The target is a putative cyclic nucleotide binding protein from Leptospiraceae.

Target sequence: MSKLNIPPNQRIFKEGELNNAMYIILQGNVEIFFTVNNSQTRLALMKPGDFFGEMALFSSNPRSATARTITNCELAVIESKQQLENFLVKNPKFAAKMVSIMADRLAKTNELLITSMEKSVAKKIEFSTELGKDLKADL

Starting minibinder sequence: SDEEEEEELLFQMIIAGLYANGFFDGEDEDEGEEAKAARRARGQREQEEATRRYKERVRERRRRQ

Predicted complex (target, then binder):
């Protein structure tokens, strides 16, 4: 487990990379985003106390998003599941809070997904109504 | 070992920093702003102390190498 200081506007990791460190923000702000059609979409703005990169640590999957410093940052770096376990066992209050934060993140993602599905269904209904109107006019 | 002692000081520094930043301020709606401020101030003091001890420990290790 280690501590890093990173200047503003520096990439910590990029979408698709095969690395798996987790980070806790001690000072500064970090932006999480992904790129779609050459446009960046911000997923989150992280502040002191927040953590990120945990999913790659647990799953060993490629990074799902890009992390970039906004300000000068101090980060705690957790490079393995064993280091995370050691930290959580000695700090159960942090472990409880981490679980709560992850649950909140999941709930937010579910809300966004539901909203996106509702828009898609509304569009499909609108198209079907236009088609039905045309058929009635022919009859 | 030196690595275990340094890790423990890093843990203390991280946790104290989280207290200082309000990470553990919380869902306790009954807690007043004075109590939150006191917790943050204690965290800041503890973070500074843990940071000093960590740097001293690392300096001592480097001298022995």
């Amino acid at each position: 487990m280690s501590k890093l200081n990173i200047p503003p506007n520096q990439r910590i990791f990029k979408e698709g990379e095969l690395n798996n460190a987790m980070y806790i923000i001690l000072q500064g702000n970090v932006e999480i985003f992904f790129t779609v059609n050459n446009s960046q979409t911000r997923l989150a703005l992280m502040k002191p106390g927040d953590f990120f990169g945990e999913m790659a640590l647990f799953s060993s999957n490629p990074r799902s998003a890009t992390a970039r410093t906004i300000t000068n940052c101090e980060l705690a770096v957790i490079e393995s599941k064993q280091q995370l376990e050691n930290f959580l066992v000695k700090n159960p209050k942090f472990a409880a809070k981490m679980v709560s934060i992850m649950a909140d993140r999941l709930a937010k993602t579910n809300e966004l997904l539901i909203t996106s599905m509702e828009k898609s269904v509304a569009k499909k209904i609108e198209f079907s109504t236009e088609l039905g109107k045309d058929l009635k006019a022919d009859l | 070992s030196d690595e275990e002692e340094e890790e423990e000081l890093l843990f203390q520094m991280i946790i104290a920093g989280l207290y200082a930043n309000g990470f553990f301020d919380g869902e306790d709606e009954d807690e007043g702003e004075e109590a939150k401020a006191a917790r943050r101030a204690r965290g800041q003091r503890e973070q500074e102390e843990a940071t000093r001890r960590y740097k001293e420990r690392v300096r001592e290790r480097r001298r022995r190498q």

Every structure and binding change described here comes from a computational model judging predicted interfaces, not from measurement.

## Step 1

In which direction does F11V+N21E+F24S push predicted binding?

Downward. The binder gives up aromatic rings at position 11 in helix 1 and position 24 in the loop, and gains a negative charge at 21. Neither version can be placed reliably on the target, so contacts cannot explain the decline. The starting design remains the parent sequence, the best so far and the basis for the next edits.

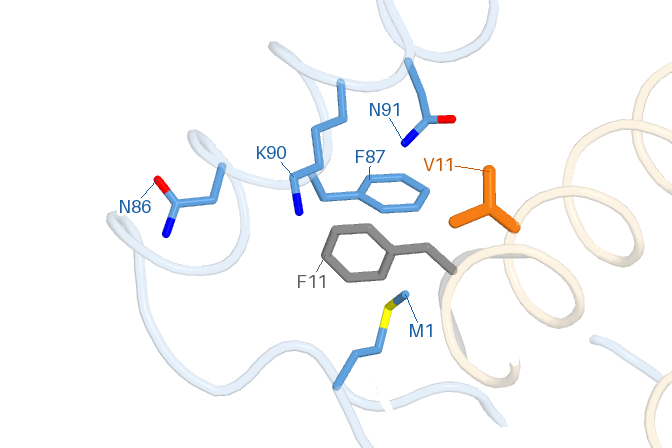
F11V near target Met1, Asn86, Phe87 and Lys90, with the old side chain gray, the new one orange and target residues blue. Throughout, dashed lines are the polar contacts of just the one model drawn; only those that persist from model to model count as bonds in the text.

## Step 2

Is K36D+E46A+V58R tolerated without loss of affinity?

Yes, predicted affinity is about unchanged. All three edits alter charge on the binder's helix 2, reversing one, removing one and adding one. The model finds no dependable binding position before or after, so this says little about the interface. The parent sequence stays.

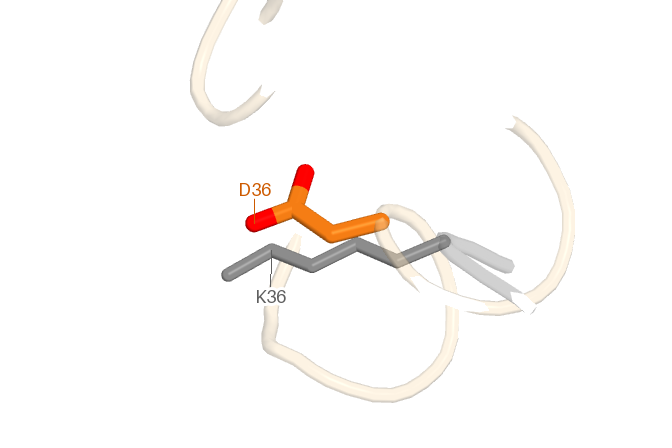
K36D, with no target residue near enough to be drawn.

## Step 3

Is the F11R+G17N+A38E variant likely to gain or lose affinity for the target?

It is predicted to lose affinity. Helix 1 trades a ring for a charged arginine and a glycine for a polar asparagine, while helix 2 gains an acid. With both complexes uncertain, no contact accounts for the loss, and the edits are dropped.

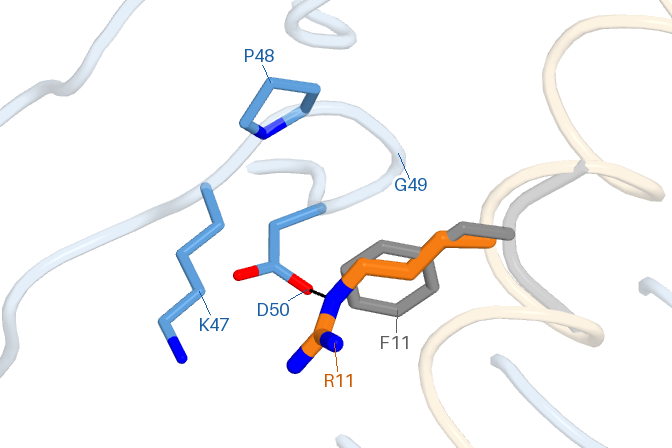
F11R near target Lys47, Pro48, Gly49 and Asp50, with the old binder overlaid on the new pose.

## Step 4

Which way does F11L+F24S+E27G move binding?

Downward, in the model. Leucine keeps binder position 11 hydrophobic, while serine and glycine strip bulk from the loop and may make it more flexible. There is still no trustworthy interface to interpret, and the parent sequence is retained.

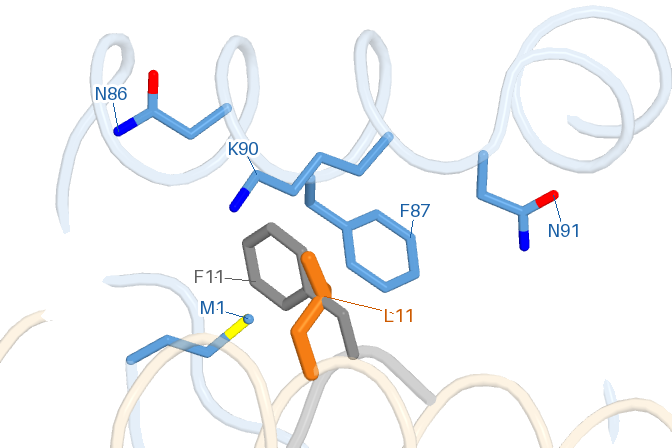
F11L beside target Met1, Asn86, Phe87 and Lys90.

## Step 5

Can the binder take E7D+L18F+F24H without losing affinity?

No, predicted affinity falls. Helix 1 receives a shorter acid at 7 and a bulkier side chain at 18, and the loop ring at 24 becomes more polar. Placement on the target remains unresolved, leaving the cause open. None of the edits is kept.

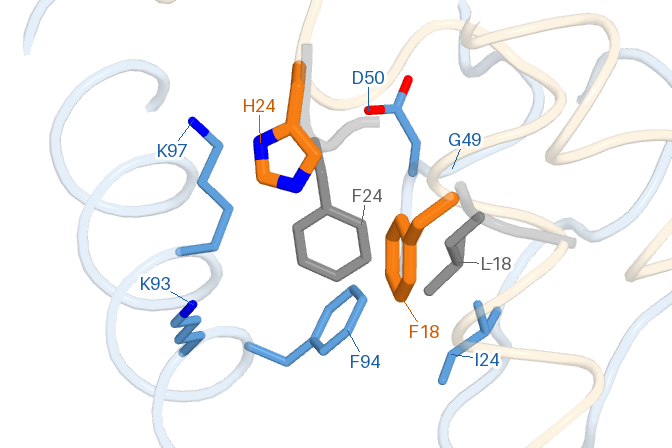
L18F and F24H with target Ile24, Gly49, Lys93 and Phe94.

## Step 6

Should I15M+D25A+E27I be expected to raise or lower affinity?

It is expected to lower it. Flexible methionine replaces a branched side chain in helix 1, and the binder's loop loses two acids. A more hydrophobic loop is not enough here to give a well-defined complex, so there are no contacts to compare. The parent sequence stands.

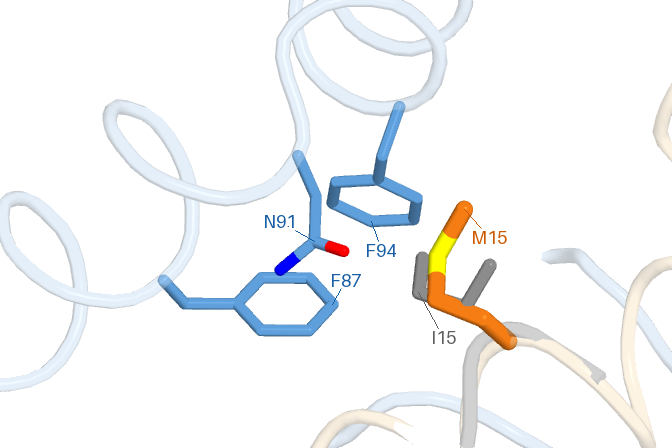
I15M beside target Phe87, Asn91 and Phe94.

## Step 7

In which direction does I14V+L18A+T51K push binding?

Upward, by prediction, and the binder now takes a well-defined position. In helix 1, Val14 nestles against target Ile24, Leu26, Phe87 and Phe94, and Ala18 lies against target Phe94. In helix 2, Lys51 forms a hydrogen bond to target Gln27 and a salt bridge with target Glu74.

Trimming helix 1 may let it settle onto this hydrophobic patch, while the lysine supplies a complementary charge. The edits arrive together and the earlier contacts are unknown, so none earns the credit alone. This variant becomes the parent sequence.

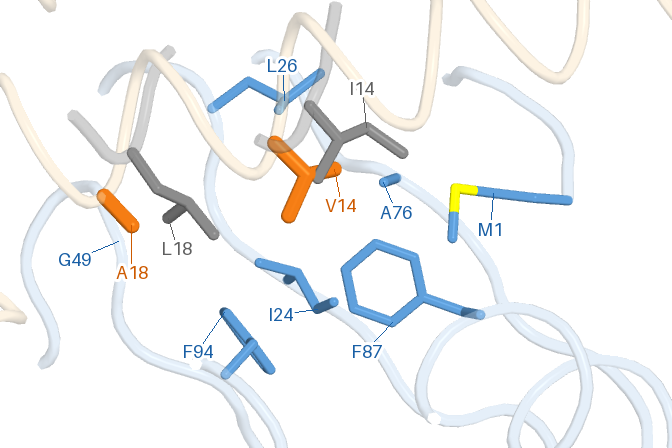
I14V and L18A among target Ile24, Leu26, Phe87 and Phe94.

## Step 8

Is F11W+A18F+F24D tolerated without loss of affinity?

No, predicted affinity drops sharply. In the parent sequence, Phe11 rests against target Met1, Asn86, Phe87 and Lys90, Ala18 against target Phe94, and loop residue Phe24 against target Lys93 and Phe94. The variant has no reliable placement. Two larger side chains may crowd the helix face, and aspartate cannot reproduce a ring's packing. The edits are discarded.

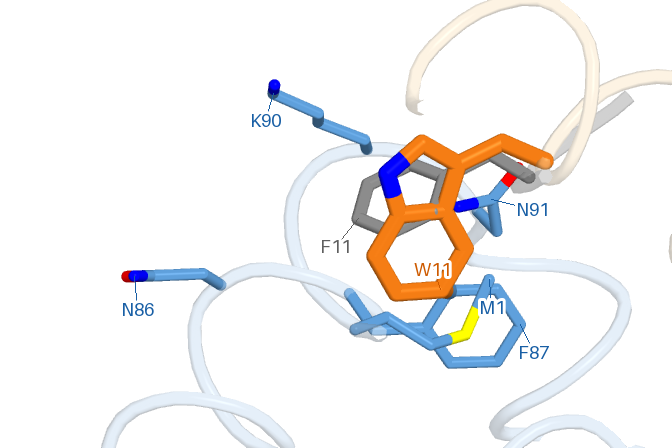
F11W with target Met1, Asn86, Phe87 and Lys90.

## Step 9

Is the F11Y+V14P+F23L variant likely to gain or lose affinity?

It is predicted to lose a great deal, and the complex becomes uncertain. Proline lacks the backbone amide hydrogen a helix uses, so it may distort helix 1 where Val14 meets the hydrophobic patch. The binder also gains a hydroxyl at 11 and loses the Phe23 ring, which lies against target Phe94, Lys97 and Ile101. Any of these could contribute, and the parent sequence stays.

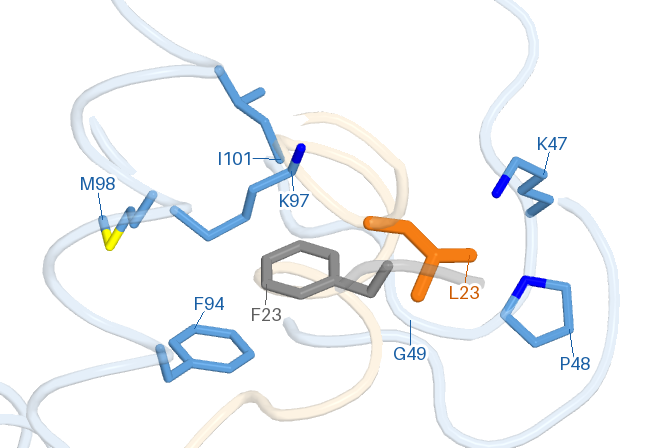
F23L near target Phe94, Lys97, Met98 and Ile101, with the variant overlaid on the parent's pose.

## Step 10

Which way does I15F+A18S+Y19Q move predicted binding?

Steeply downward. On helix 1 of the parent sequence, Ile15 fits against target Phe87, Asn91 and Phe94, Ala18 also meets Phe94, and Tyr19 only grazes target Lys93. The variant cannot be placed with confidence. A bulky ring at 15 and a hydroxyl at 18 may suit this nonpolar surface poorly, though Y19Q cannot be cleared. Nothing is carried forward.

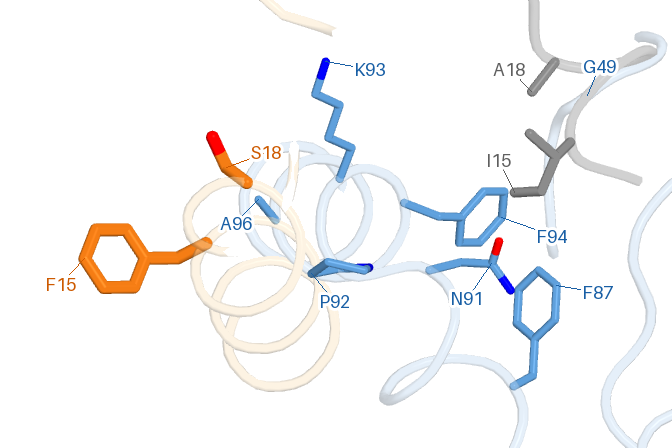
I15F and A18S near target Phe87, Asn91 and Phe94, with the variant superposed on the parent's pose.

## Step 11

Does affinity survive F11V+F24Q+D25E?

No, the computed loss is large, and the binding position is no longer clear. Binder Phe11 and Phe24 cover target Phe87 and Phe94 respectively, and short valine and polar glutamine probably replace them poorly. Loop residue Asp25 only brushes target Lys97, making its conservative edit a less obvious suspect. The parent sequence is unchanged.

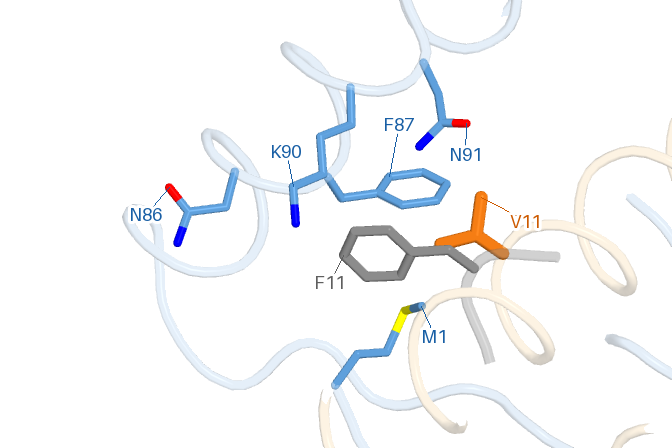
F11V beside target Met1, Asn86, Phe87 and Lys90.

## Step 12

Should V14R+A18L+F23L be expected to gain or lose affinity?

A heavy loss is expected, with no settled interface. Arginine puts a long, charged side chain where binder Val14 sits among hydrophobic target residues. Leucine restores bulk at 18, facing target Phe94, and the loop again loses its Phe23 ring. Buried charge and crowding are plausible causes, but this step cannot separate them. The edits are set aside.

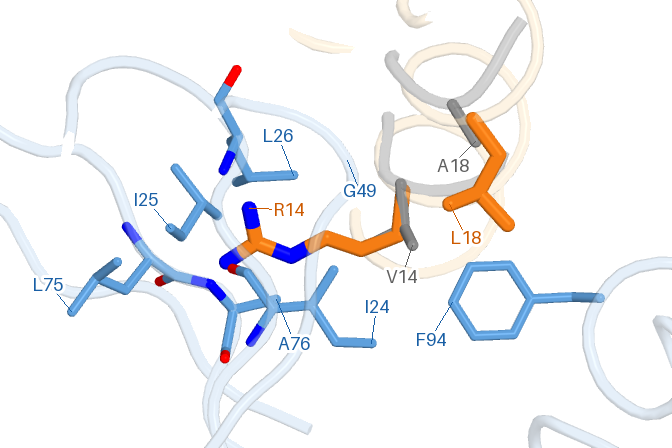
V14R and A18L near target Ile24, Leu26, Ala76 and Phe94, with the variant overlaid on the parent's pose.

## Step 13

In which direction does E8D+I15L+E27L push binding?

Far downward, in the model, which no longer places the binder reliably. In the parent sequence, Glu8 on helix 1 makes only glancing contact with target Lys90, and loop residue Glu27 has no steady partner. Only Ile15 is well packed, so its branching may matter against target Phe87 and Phe94, although the contacts do not fully explain so large a fall. The parent sequence stays.

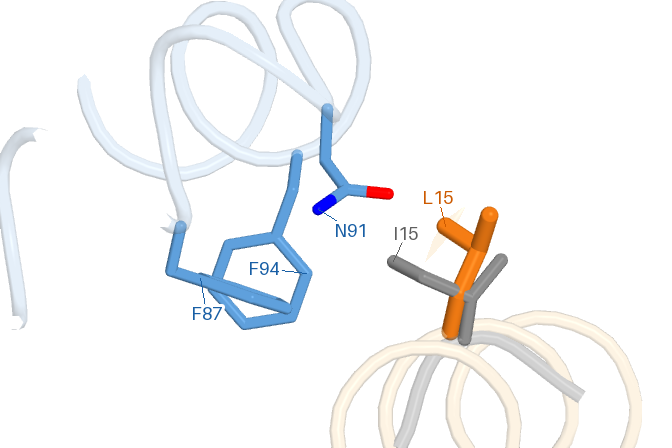
I15L with target Phe87, Asn91 and Phe94.

## Step 14

Is F11L+V14L+E46A tolerated without loss of affinity?

No, much of the predicted affinity goes, along with the defined complex. Binder Glu46 in helix 2 has no lasting target contact, whereas Phe11 and Val14 both meet target Phe87. Both replacements in helix 1 are hydrophobic, which suggests that this patch selects for shape as well as nonpolar character. The variant is dropped.

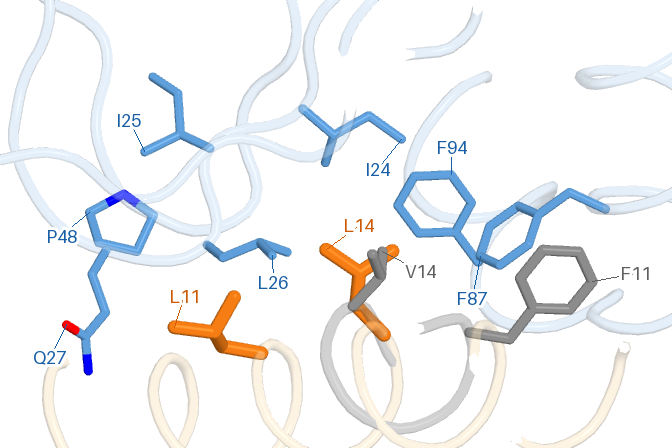
V14L and F11L among target Ile24, Leu26, Phe87 and Phe94.

## Step 15

Is the N21T+F23E+K51H variant likely to gain or lose affinity?

It is predicted to lose heavily, and its contacts cannot be assigned. In the parent sequence, Asn21 at the end of helix 1 touches target Pro48, Phe23 reaches target Phe94 and Ile101, and Lys51 pairs with target Glu74. Glutamate would bring charge to a largely nonpolar contact, and mostly neutral histidine would probably weaken the salt bridge. None of the edits is kept.

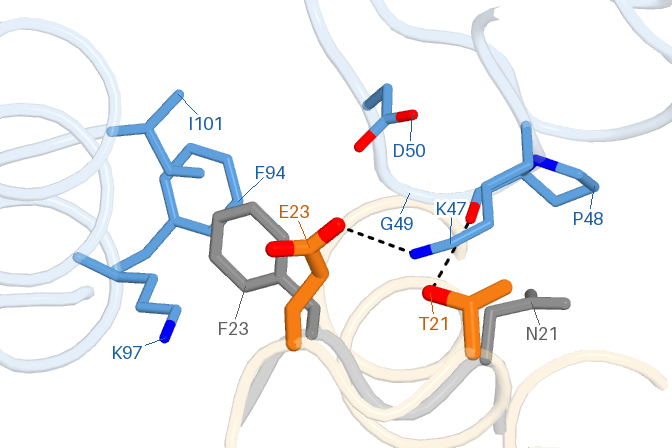
F23E and N21T near target Pro48, Phe94, Lys97 and Ile101.

## Step 16

Which way does E7F+A18N+Y54Q move predicted binding?

Strongly downward, leaving no dependable placement. Binder Glu7 hydrogen-bonds to the backbone of target Met1, which a phenylalanine side chain cannot do. Asparagine adds size and polarity where binder Ala18 meets target Phe94, and helix 2 loses the Tyr54 ring that leans on target Lys3. All three may cost something, and the parent sequence stands.

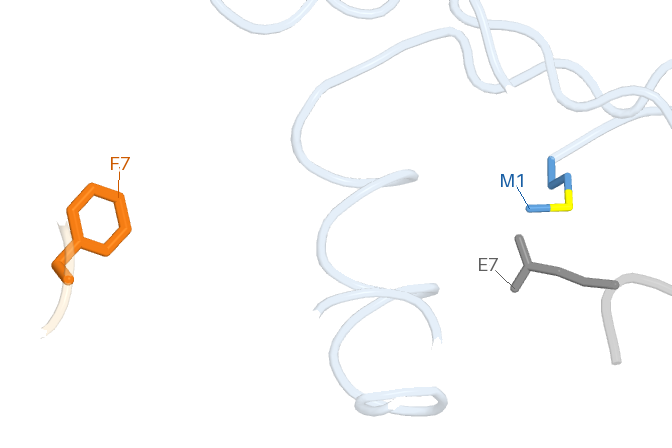
E7F beside target Met1, with the variant superposed on the parent's pose.

## Step 17

Can the binder take F23N+F24I+E27R without losing affinity?

No, modelled affinity falls a long way. All three edits lie in the binder's loop, where Phe23 and Phe24 together cover target Lys93, Phe94, Lys97 and Ile101, while Glu27 has no consistent contact. The variant's position is unresolved, plausibly because both rings are gone. The parent sequence is retained.

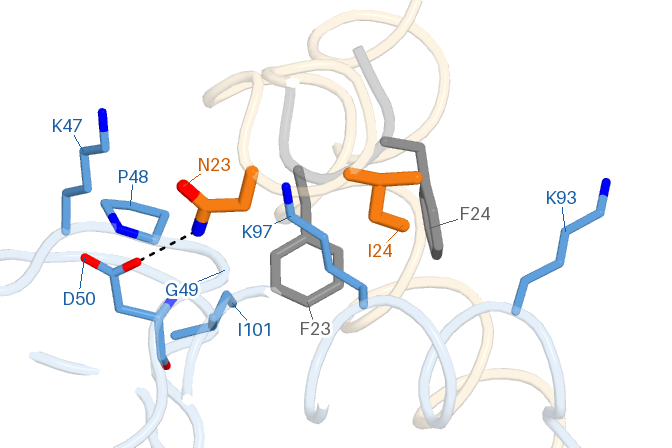
F23N and F24I with target Pro48, Lys93, Lys97 and Ile101.

## Step 18

Is the F11R+V14I+G17N variant likely to gain or lose affinity?

It is predicted to gain a great deal. In helix 1, Ile14 keeps valine's contacts with target Ile24 and Phe87 but reaches Met1 and Ala76 in place of Leu26 and Phe94. Binder Asn17 now lies against target Leu26, where glycine had no steady contact. Binder Arg11 holds on to target Phe87 and Lys90 but gives up Met1 and Asn86, and binder Glu7 loses its hydrogen bond to the Met1 backbone.

Fuller packing at 14 and 17 may outweigh those losses, though no edit is isolated. F11R and G17N also appear in the losing variant of step 3, so the surrounding sequence evidently matters. All three edits enter the parent sequence.

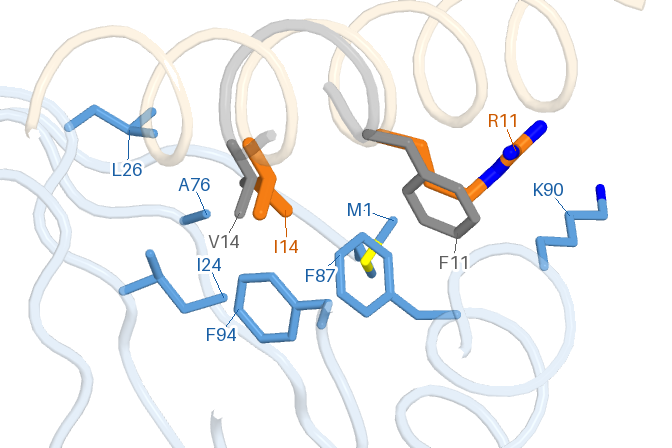
V14I and F11R among target Met1, Ile24, Ala76, Phe87 and Lys90.

## Step 19

In which direction does E7Q+R11F+M13V push binding?

Upward, by prediction. On helix 1, the restored Phe11 regains target Met1 and Asn86 while keeping Phe87 and Lys90. Binder Gln7 touches target Met1 as glutamate did and adds a hydrogen bond to its backbone. Binder Val13 keeps methionine's contact with target Leu26 but not with Lys3, and the binder's unedited Glu8 gains a salt bridge with target Lys90.

A neutral ring may suit the space beside that lysine better than a positive arginine, but the gain belongs to the three edits together. All are kept.

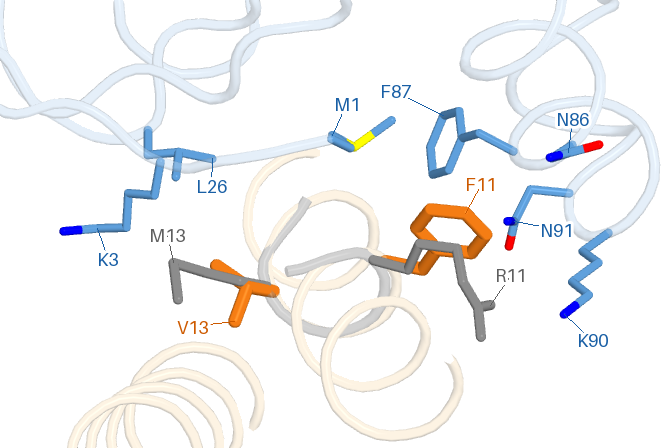
R11F and M13V near target Met1, Lys3, Leu26, Phe87 and Lys90.

## What the target wants

The best design is the step 19 variant, which is predicted to bind far better than the start and differs from it by E7Q+M13V+G17N+L18A+T51K.

Final sequence: SDEEEEQELLFQVIIANAYANGFFDGEDEDEGEEAKAARRARGQREQEEAKRRYKERVRERRRRQ

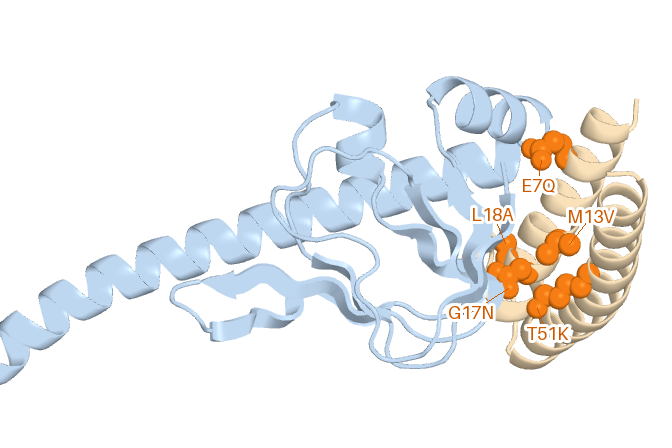
The whole final complex, with the target pale blue, the binder pale orange and side chains that differ from the start as orange spheres.

The predictions favor a closely fitted hydrophobic face on helix 1, laid across target Met1, Ile24, Leu26, Phe87 and Phe94. Its core is binder Phe11, Ile14, Ile15 and the small Ala18, flanked by Leu10 and Val13. Valine is accommodated at 14 and arginine at 11, while every confidently placed design has Ile15 and Ala18. In the binder's loop, aromatic Phe23 and Phe24 close around target Phe94, with Phe23 also reaching target Phe51, Lys97 and Ile101.

Around this core, the favored design makes polar contacts. Binder Gln7 hydrogen-bonds to the backbone of target Met1, and binder Asn17 to that of target Leu26 and Gly49. Binder Glu8 and Lys51 form salt bridges with target Lys90 and Glu74 respectively, and the backbone of binder Asp25 hydrogen-bonds to target Lys97. Binder Asn21 and Tyr54 add packing against target Pro48 and Lys3.

Because the edits always come in threes, advice on any one position is an inference. With that caution, the predictions argue against bulk or polarity at binder position 18, against proline, arginine or leucine at 14, against reshaping Ile15, against valine, leucine or larger rings at 11, and against giving up either phenylalanine in the loop.